Nanobody mutations against Pseudomonas glutaredoxin

The target was a glutaredoxin from Pseudomonas, a member of a family of small thiol redox proteins. The site covered a short helix, the strands beside it and the adjoining loops.

Target sequence: MKITLVKKVLADGQDCAKCKDVQRLLERGGHLQRIDRVMVADERNPASAGWMVAQHYGVDTAPFFVVRHDDGSEQVYTVFHEFLHQVLEAQ

Starting nanobody: QLQLVESGGGLVQAGGSLRLSCTASGSTDSMGWFRQGPGKEREFVAYIRISDGITYYADSVKGRFTISRDNAKNTLYLQMNSLKSEDTAVYYCAALVVSPLLQVVWGKGTRVTVSS

This is the structural model for those sequences.
Amino acid sequence: MKITLVKKVLADGQDCAKCKDVQRLLERGGHLQRIDRVMVADERNPASAGWMVAQHYGVDTAPFFVVRHDDGSEQVYTVFHEFLHQVLEAQ
Amino acid sequence: QLQLVESGGGLVQAGGSLRLSCTASGSTDSMGWFRQGPGKEREFVAYIRISDGITYYADSVKGRFTISRDNAKNTLYLQMNSLKSEDTAVYYCAALVVSPLLQVVWGKGTRVTVSS
């Protein structure tokens, strides 16, 4: 199982508010090392890698998670609470 | 390692046409064209998702540019018609690969110059 976090960076160079909250919750829960890759959708750079990932999955919000399983199936989580319970805490 | 090689750039007069190509060395899940004009940030031009062929275009190129793909050749195309001086840029091919871990791979770019 591979987990990618896609987050948004605002025009001022700061992570978006929800992205900061999710980062903090992952840190406090000891889950940061479960994240295999972080990609950024940068408001200053519409060619950023996170933007292309968001287009591919048809996602218009940030942060979100892409979970890819060894069998090739994948799931996209735009709600952190669902990601936490269904992916991180489920084992 | 996935590699992308762009070709087809050159000098063309305003109102003219040009076709860019990008050949991938392996499978891709989505591909797109981006560009960087003189003194500007790199910007989105066009995108295609390989599985279903859904396309997107930047507003500045809609109706003038067409993205397409030859799956047998692993080659992405950008047909550019009605070229304007503001289309002058280095054009970059990009590919998304989802397996085993999400990554975006960039080509080295091909230069397009549109003269008045």

All structures and effects on binding were computed rather than measured. At the start, the nanobody lay across the target's helix at M52, Q55 and H56, while its long CDR3 loop reached the strands around target T4, R37 and M39. Numbering is sequential along each chain. Each step mutated the reference, meaning the best nanobody so far.

Step 1 changed L to Y at position 101, where the leucine lay against target K2, D36 and R37. This was expected to reduce affinity. The tyrosine only grazed R37, suggesting that its ring fitted this patch less well than a branched aliphatic side chain.

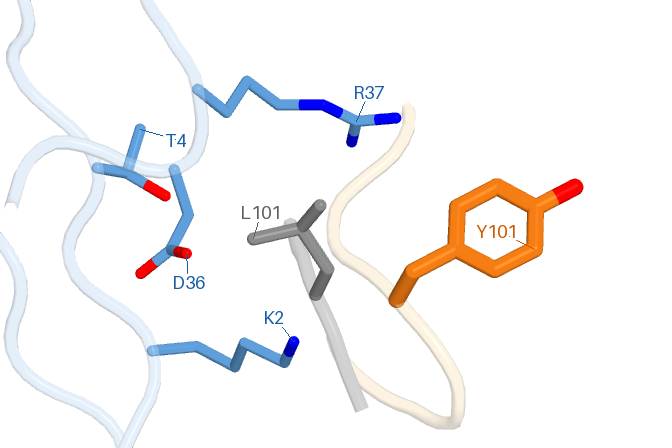
L to Y at position 101, with the old side chain gray, the new one orange, and target K2, T4, D36 and R37 blue. Here and below, any dashes link polar atoms that lie close in one sampled model; the description keeps to bonds found in a majority of the models.

Step 2 combined Y to L at position 47, R to N at 49 and Q to W at 103. The tyrosine covered target M52 and Q55, both it and the arginine hydrogen-bonded to the H56 backbone, and the glutamine brushed R37 and M39. Predicted affinity fell. The asparagine still bonded to H56 and the tryptophan rested on R37, but leucine could not replace the tyrosine's hydrogen bond, a possible cause.

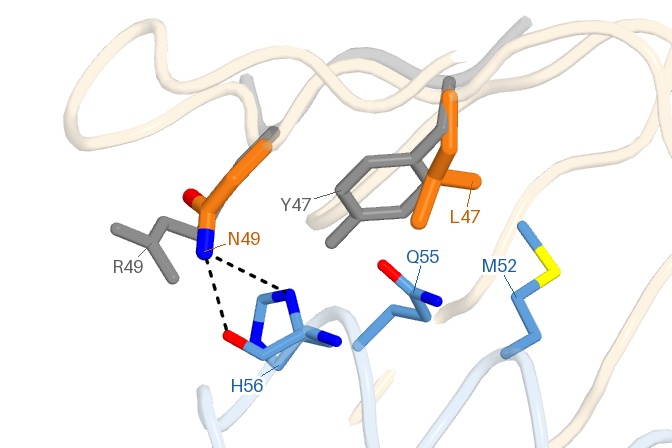
Y to L at position 47 and R to N at 49, beside target M52, Q55 and H56.

Step 3 changed Y to S at position 47 and R to T at 49, those same partners of target H56, plus V to M at 104, which sat on target A49 and M52. The set was expected to reduce affinity. Methionine kept the valine's contacts and serine bonded to target Q55, but the bonds to the H56 backbone disappeared, probably because the shorter side chains could not reach it.

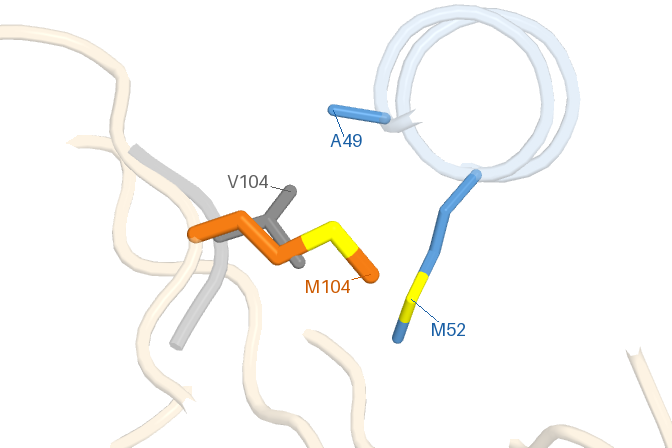
V to M at position 104, with target A49 and M52.

In step 4, the mutations were S to I at position 30 and L to I at 102. The serine hydrogen-bonded to target H56, and the leucine nestled among target T4, M39, Y57 and V66. Lower affinity was predicted. Both isoleucines found packing partners, but the serine's bond was gone and binder R49 let go of H56. Extra bulk at 30 may have disturbed this polar cluster.

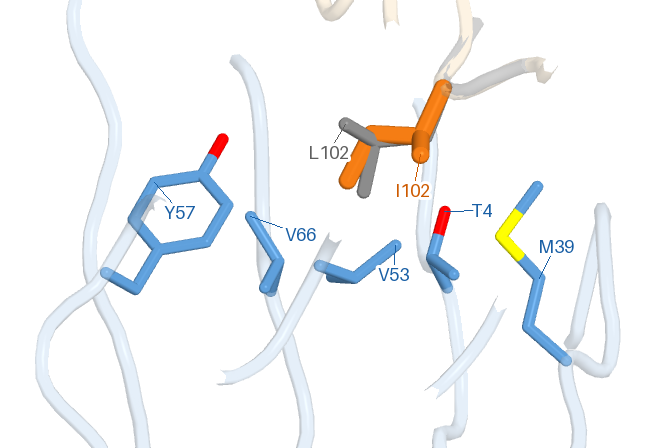
L to I at position 102, among target T4, M39, V53, Y57 and V66.

Step 5 changed Y to L at position 56, where the tyrosine only skimmed target Q55. The mutation was expected to enhance affinity and entered the reference. Leucine settled against target W51, and binder F34 gained contact with W51 and M52. A smaller, nonpolar side chain apparently let this face close onto the helix.

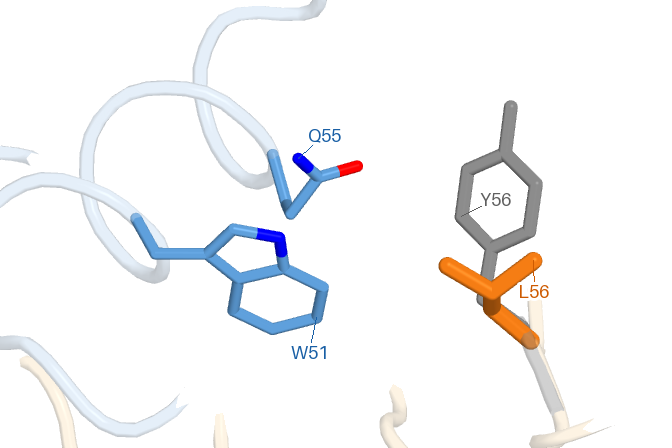
Y to L at position 56, with target W51 and Q55.

Step 6 paired L to W at position 101 with L to I at 102. The first leucine touched target K2, D36 and R37, and the second now touched T4, V53, Y57 and V66. Together the mutations were expected to reduce affinity. Tryptophan kept the same partners, whereas isoleucine gained M39 but lost T4, V53 and Y57. Branching near the backbone may have fitted poorly, though neither mutation was tested alone.

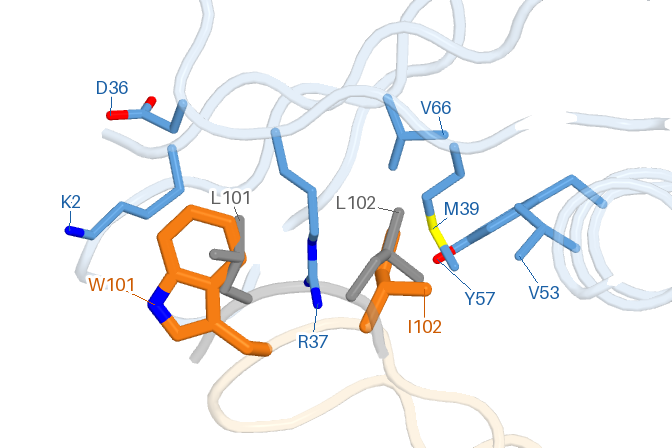
L to W at position 101 and L to I at 102, with target K2, D36, R37, M39, V53, Y57 and V66.

Step 7 introduced M to K at position 31, G to D at 32 and L to V at 96. The methionine and glycine hardly reached target M52, while the leucine lay on V53 and H56. Modelled affinity dropped. The lysine found no steady partner, the aspartate pressed on M52, the valine traded V53 for M52, and binder F34 and F44 left target W51. Placing a charge against methionine was plausibly part of the cost.

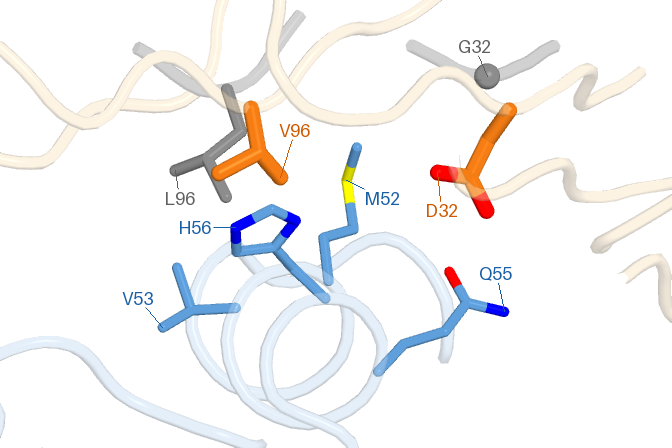
L to V at position 96 and G to D at 32, near target M52, V53, Q55 and H56.

Step 8 changed V to T at position 98, which rested on target H56, and L to P at 102, which contacted target T4, V53, Y57 and V66. Enhanced affinity was expected, and both were carried forward. Threonine lay loosely near target H56, Y57, R68 and E74. Proline sat on T4 and M39 and preserved the backbone hydrogen bond to target R37. The contacts alone did not explain the gain, although proline may have stiffened the loop in a useful shape.

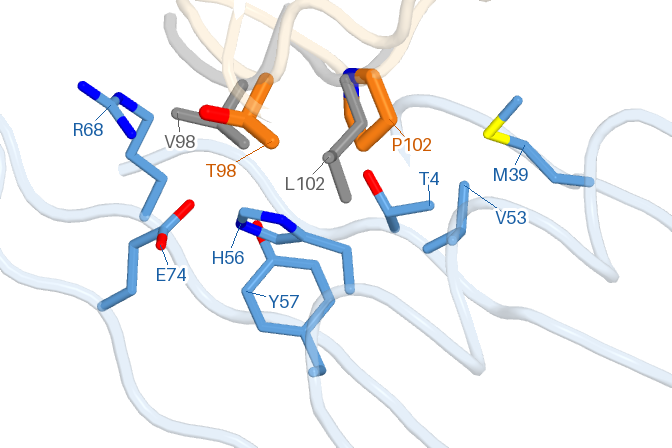
L to P at position 102 and V to T at 98, with target T4, M39, V53, H56, Y57, R68 and E74.

Step 9 brought S to R at position 30, L to H at 56 and S to I at 99. The serines bonded to target H56 and R68 respectively, and the leucine touched target W51. This was expected to reduce affinity sharply. The nanobody could no longer be placed reliably, so no contacts could be read, though crowding by the arginine was one possibility.

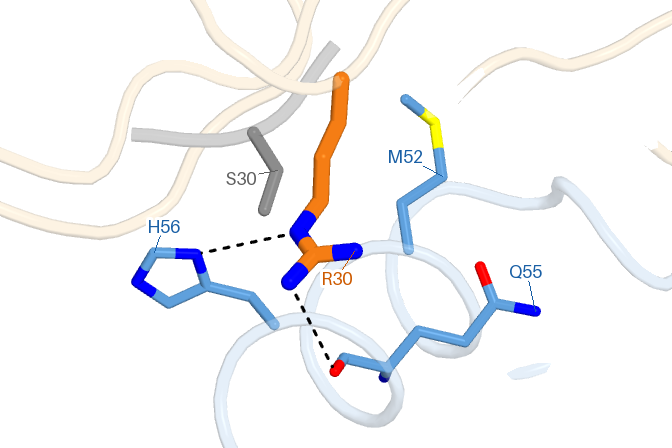
S to R at position 30, with target M52, Q55 and H56.

Step 10 combined I to Y at position 54, L to D at 56 and V to L at 104. The isoleucine had no stable partner, the leucine lay on target W51, and the valine met target A49 and M52. Predicted affinity rose, making this the reference. The tyrosine stayed clear of the target, the aspartate grazed Q55, and the new leucine kept the valine's partners. Packing on W51 was lost, but binder S30 reached M52 and binder R49 bonded to the Q55 backbone. The nanobody may have seated better on the helix, with no single mutation clearly responsible.

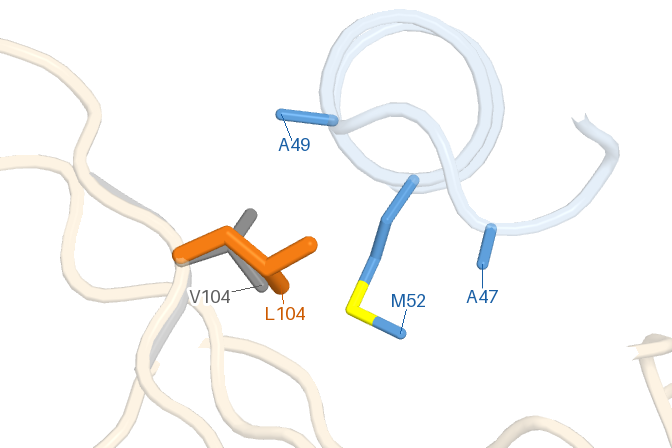
V to L at position 104, beside target A47, A49 and M52.

Step 11 changed P to V at position 102, where proline sat on target T4 and M39. A reduction in affinity was expected. Valine kept those contacts and the backbone bond and even added target V53, though binder S30 lost M52. This suggested that loop shape mattered more here than added packing.

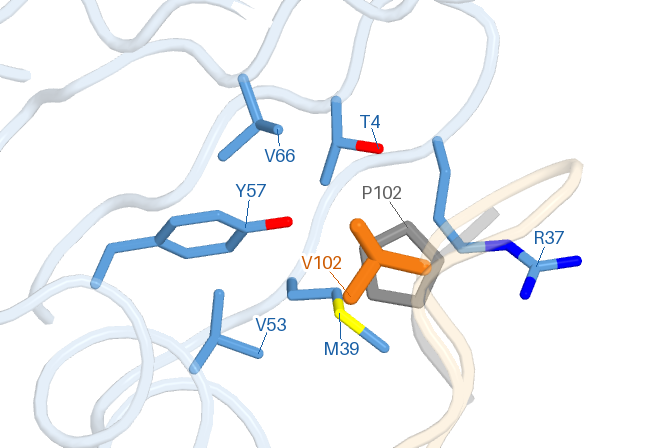
P to V at position 102, among target T4, R37, M39, V53, Y57 and V66.

Step 12 changed D to N at position 29, a residue in only glancing contact with target H56. The predicted loss of affinity was large. Asparagine was just as peripheral, while binder S30 slipped off target M52 and binder T98 off H56. The negative charge may have helped, but the contacts did not account for so large an effect.

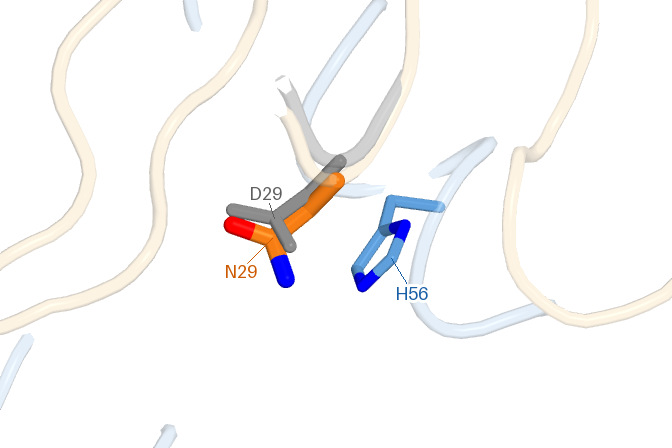
D to N at position 29, near target H56.

In step 13, M to V at position 31 came with L to V at 96 and L to K at 104. The methionine brushed target M52, and the leucines between them covered target A49, M52, V53 and H56. These mutations were expected to reduce affinity greatly, and no trustworthy binding arrangement emerged. Lysine on a hydrophobic patch was a likely, though unisolated, cause.

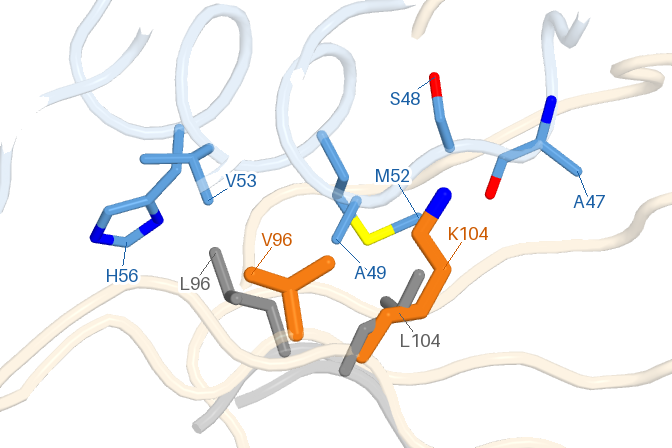
L to V at position 96 and L to K at 104, laid onto the earlier design's pose, with target A47, S48, A49, M52, V53 and H56.

Step 14 changed P to V at position 100, which lightly touched target K2 and R68, and L to I at 101, which lay on K2, D36 and R37. Computed affinity fell steeply. Valine met K2 and isoleucine kept the leucine's partners, but target R68 now bonded to the backbone of binder T98 and S99 instead of the serine side chain. Removing proline may have rearranged the loop.

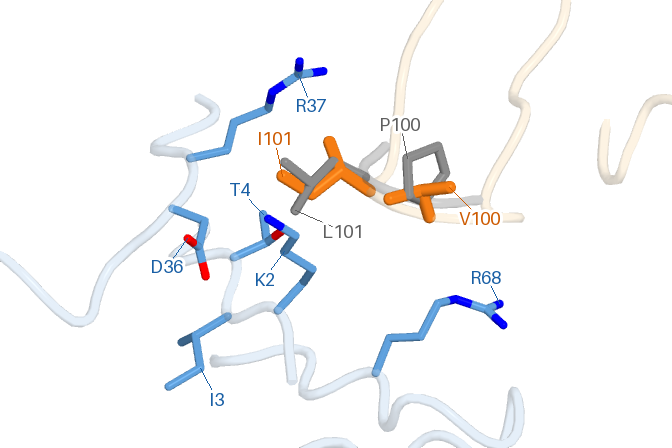
L to I at position 101 and P to V at 100, with target K2, I3, T4, D36, R37 and R68.

Step 15 made A to G at position 94, S to E at 99 and L to I at 104. The alanine skimmed target M52, the serine bonded to R68, and the leucine covered A49 and M52. Much lower affinity was expected, even though glutamate formed a salt bridge with R68 and isoleucine kept the leucine's contacts. Binder T98 lost target H56, and glycine may have loosened the loop's base, but the cause remained unclear.

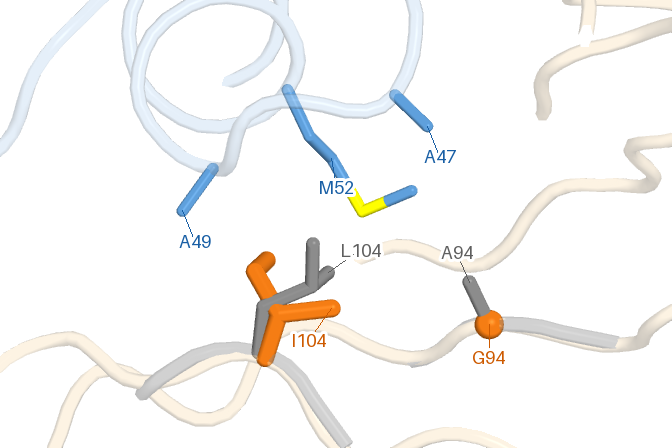
L to I at position 104 and A to G at 94, beside target A47, A49 and M52.

Step 16 combined Y to Q at position 47, S to Q at 99 and P to Y at 100. The tyrosine engaged target M52, Q55 and the H56 backbone, the serine bonded to R68, and the proline grazed K2 and R68. The combination was expected to reduce affinity. Binder Q47 bonded to the M52 backbone instead, Q99 held R68 through its own backbone, and Y100 bonded to K2. These bonds apparently did not repay the loss of the original tyrosine, serine and proline.

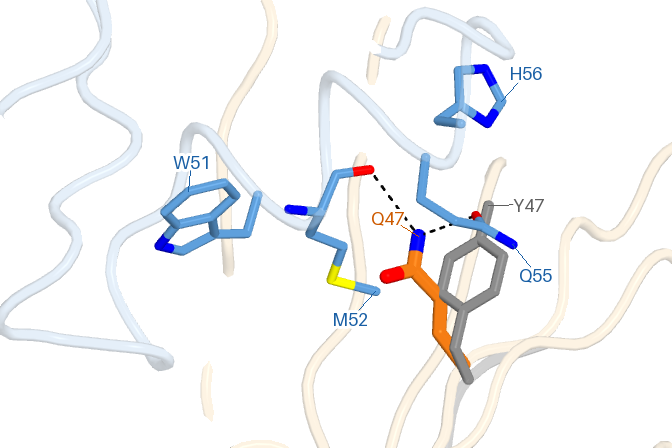
Y to Q at position 47, with target W51, M52, Q55 and H56.

The best design was the reference from step 10, with a confidently modelled interface and predicted affinity far above the start. It carried I to Y at position 54, Y to D at 56, V to T at 98, L to P at 102 and V to L at 104.

Final nanobody: QLQLVESGGGLVQAGGSLRLSCTASGSTDSMGWFRQGPGKEREFVAYIRISDGYTDYADSVKGRFTISRDNAKNTLYLQMNSLKSEDTAVYYCAALVTSPLPQLVWGKGTRVTVSS

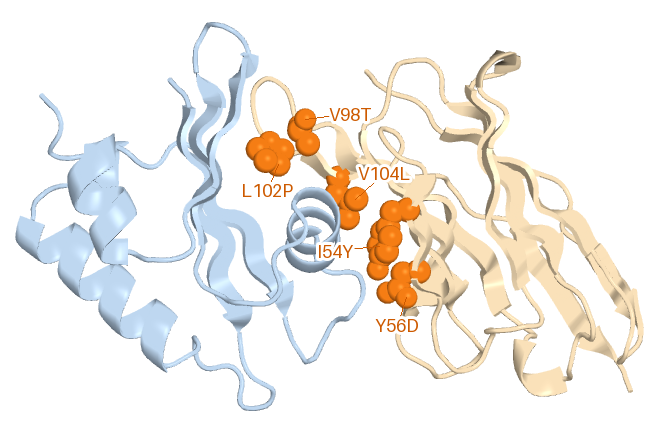
The final complex, with the target pale blue, the nanobody pale orange and side chains that differ from the start as orange spheres.

The predictions favored a binder that covered the target's helix at A49, M52 and V53 with nonpolar side chains, here F34, L96 and L104. They also favored hydrogen bonds around target H56 and the neighboring backbone, supplied by a small S30 and the longer Y47 and R49, with an acidic D29 nearby. Over the strands, the preferred binder loop had S99 bonding to target R68, leucine at 101, and prolines at 100 and 102. The clearest things to avoid, each tested alone, were asparagine at 29, tyrosine at 101 and valine in place of proline at 102. Combined mutations also argued, less directly, against shortening 47 and 49, enlarging 30, or placing charge against target M52. Added contacts, even a salt bridge, did not reliably raise predicted affinity.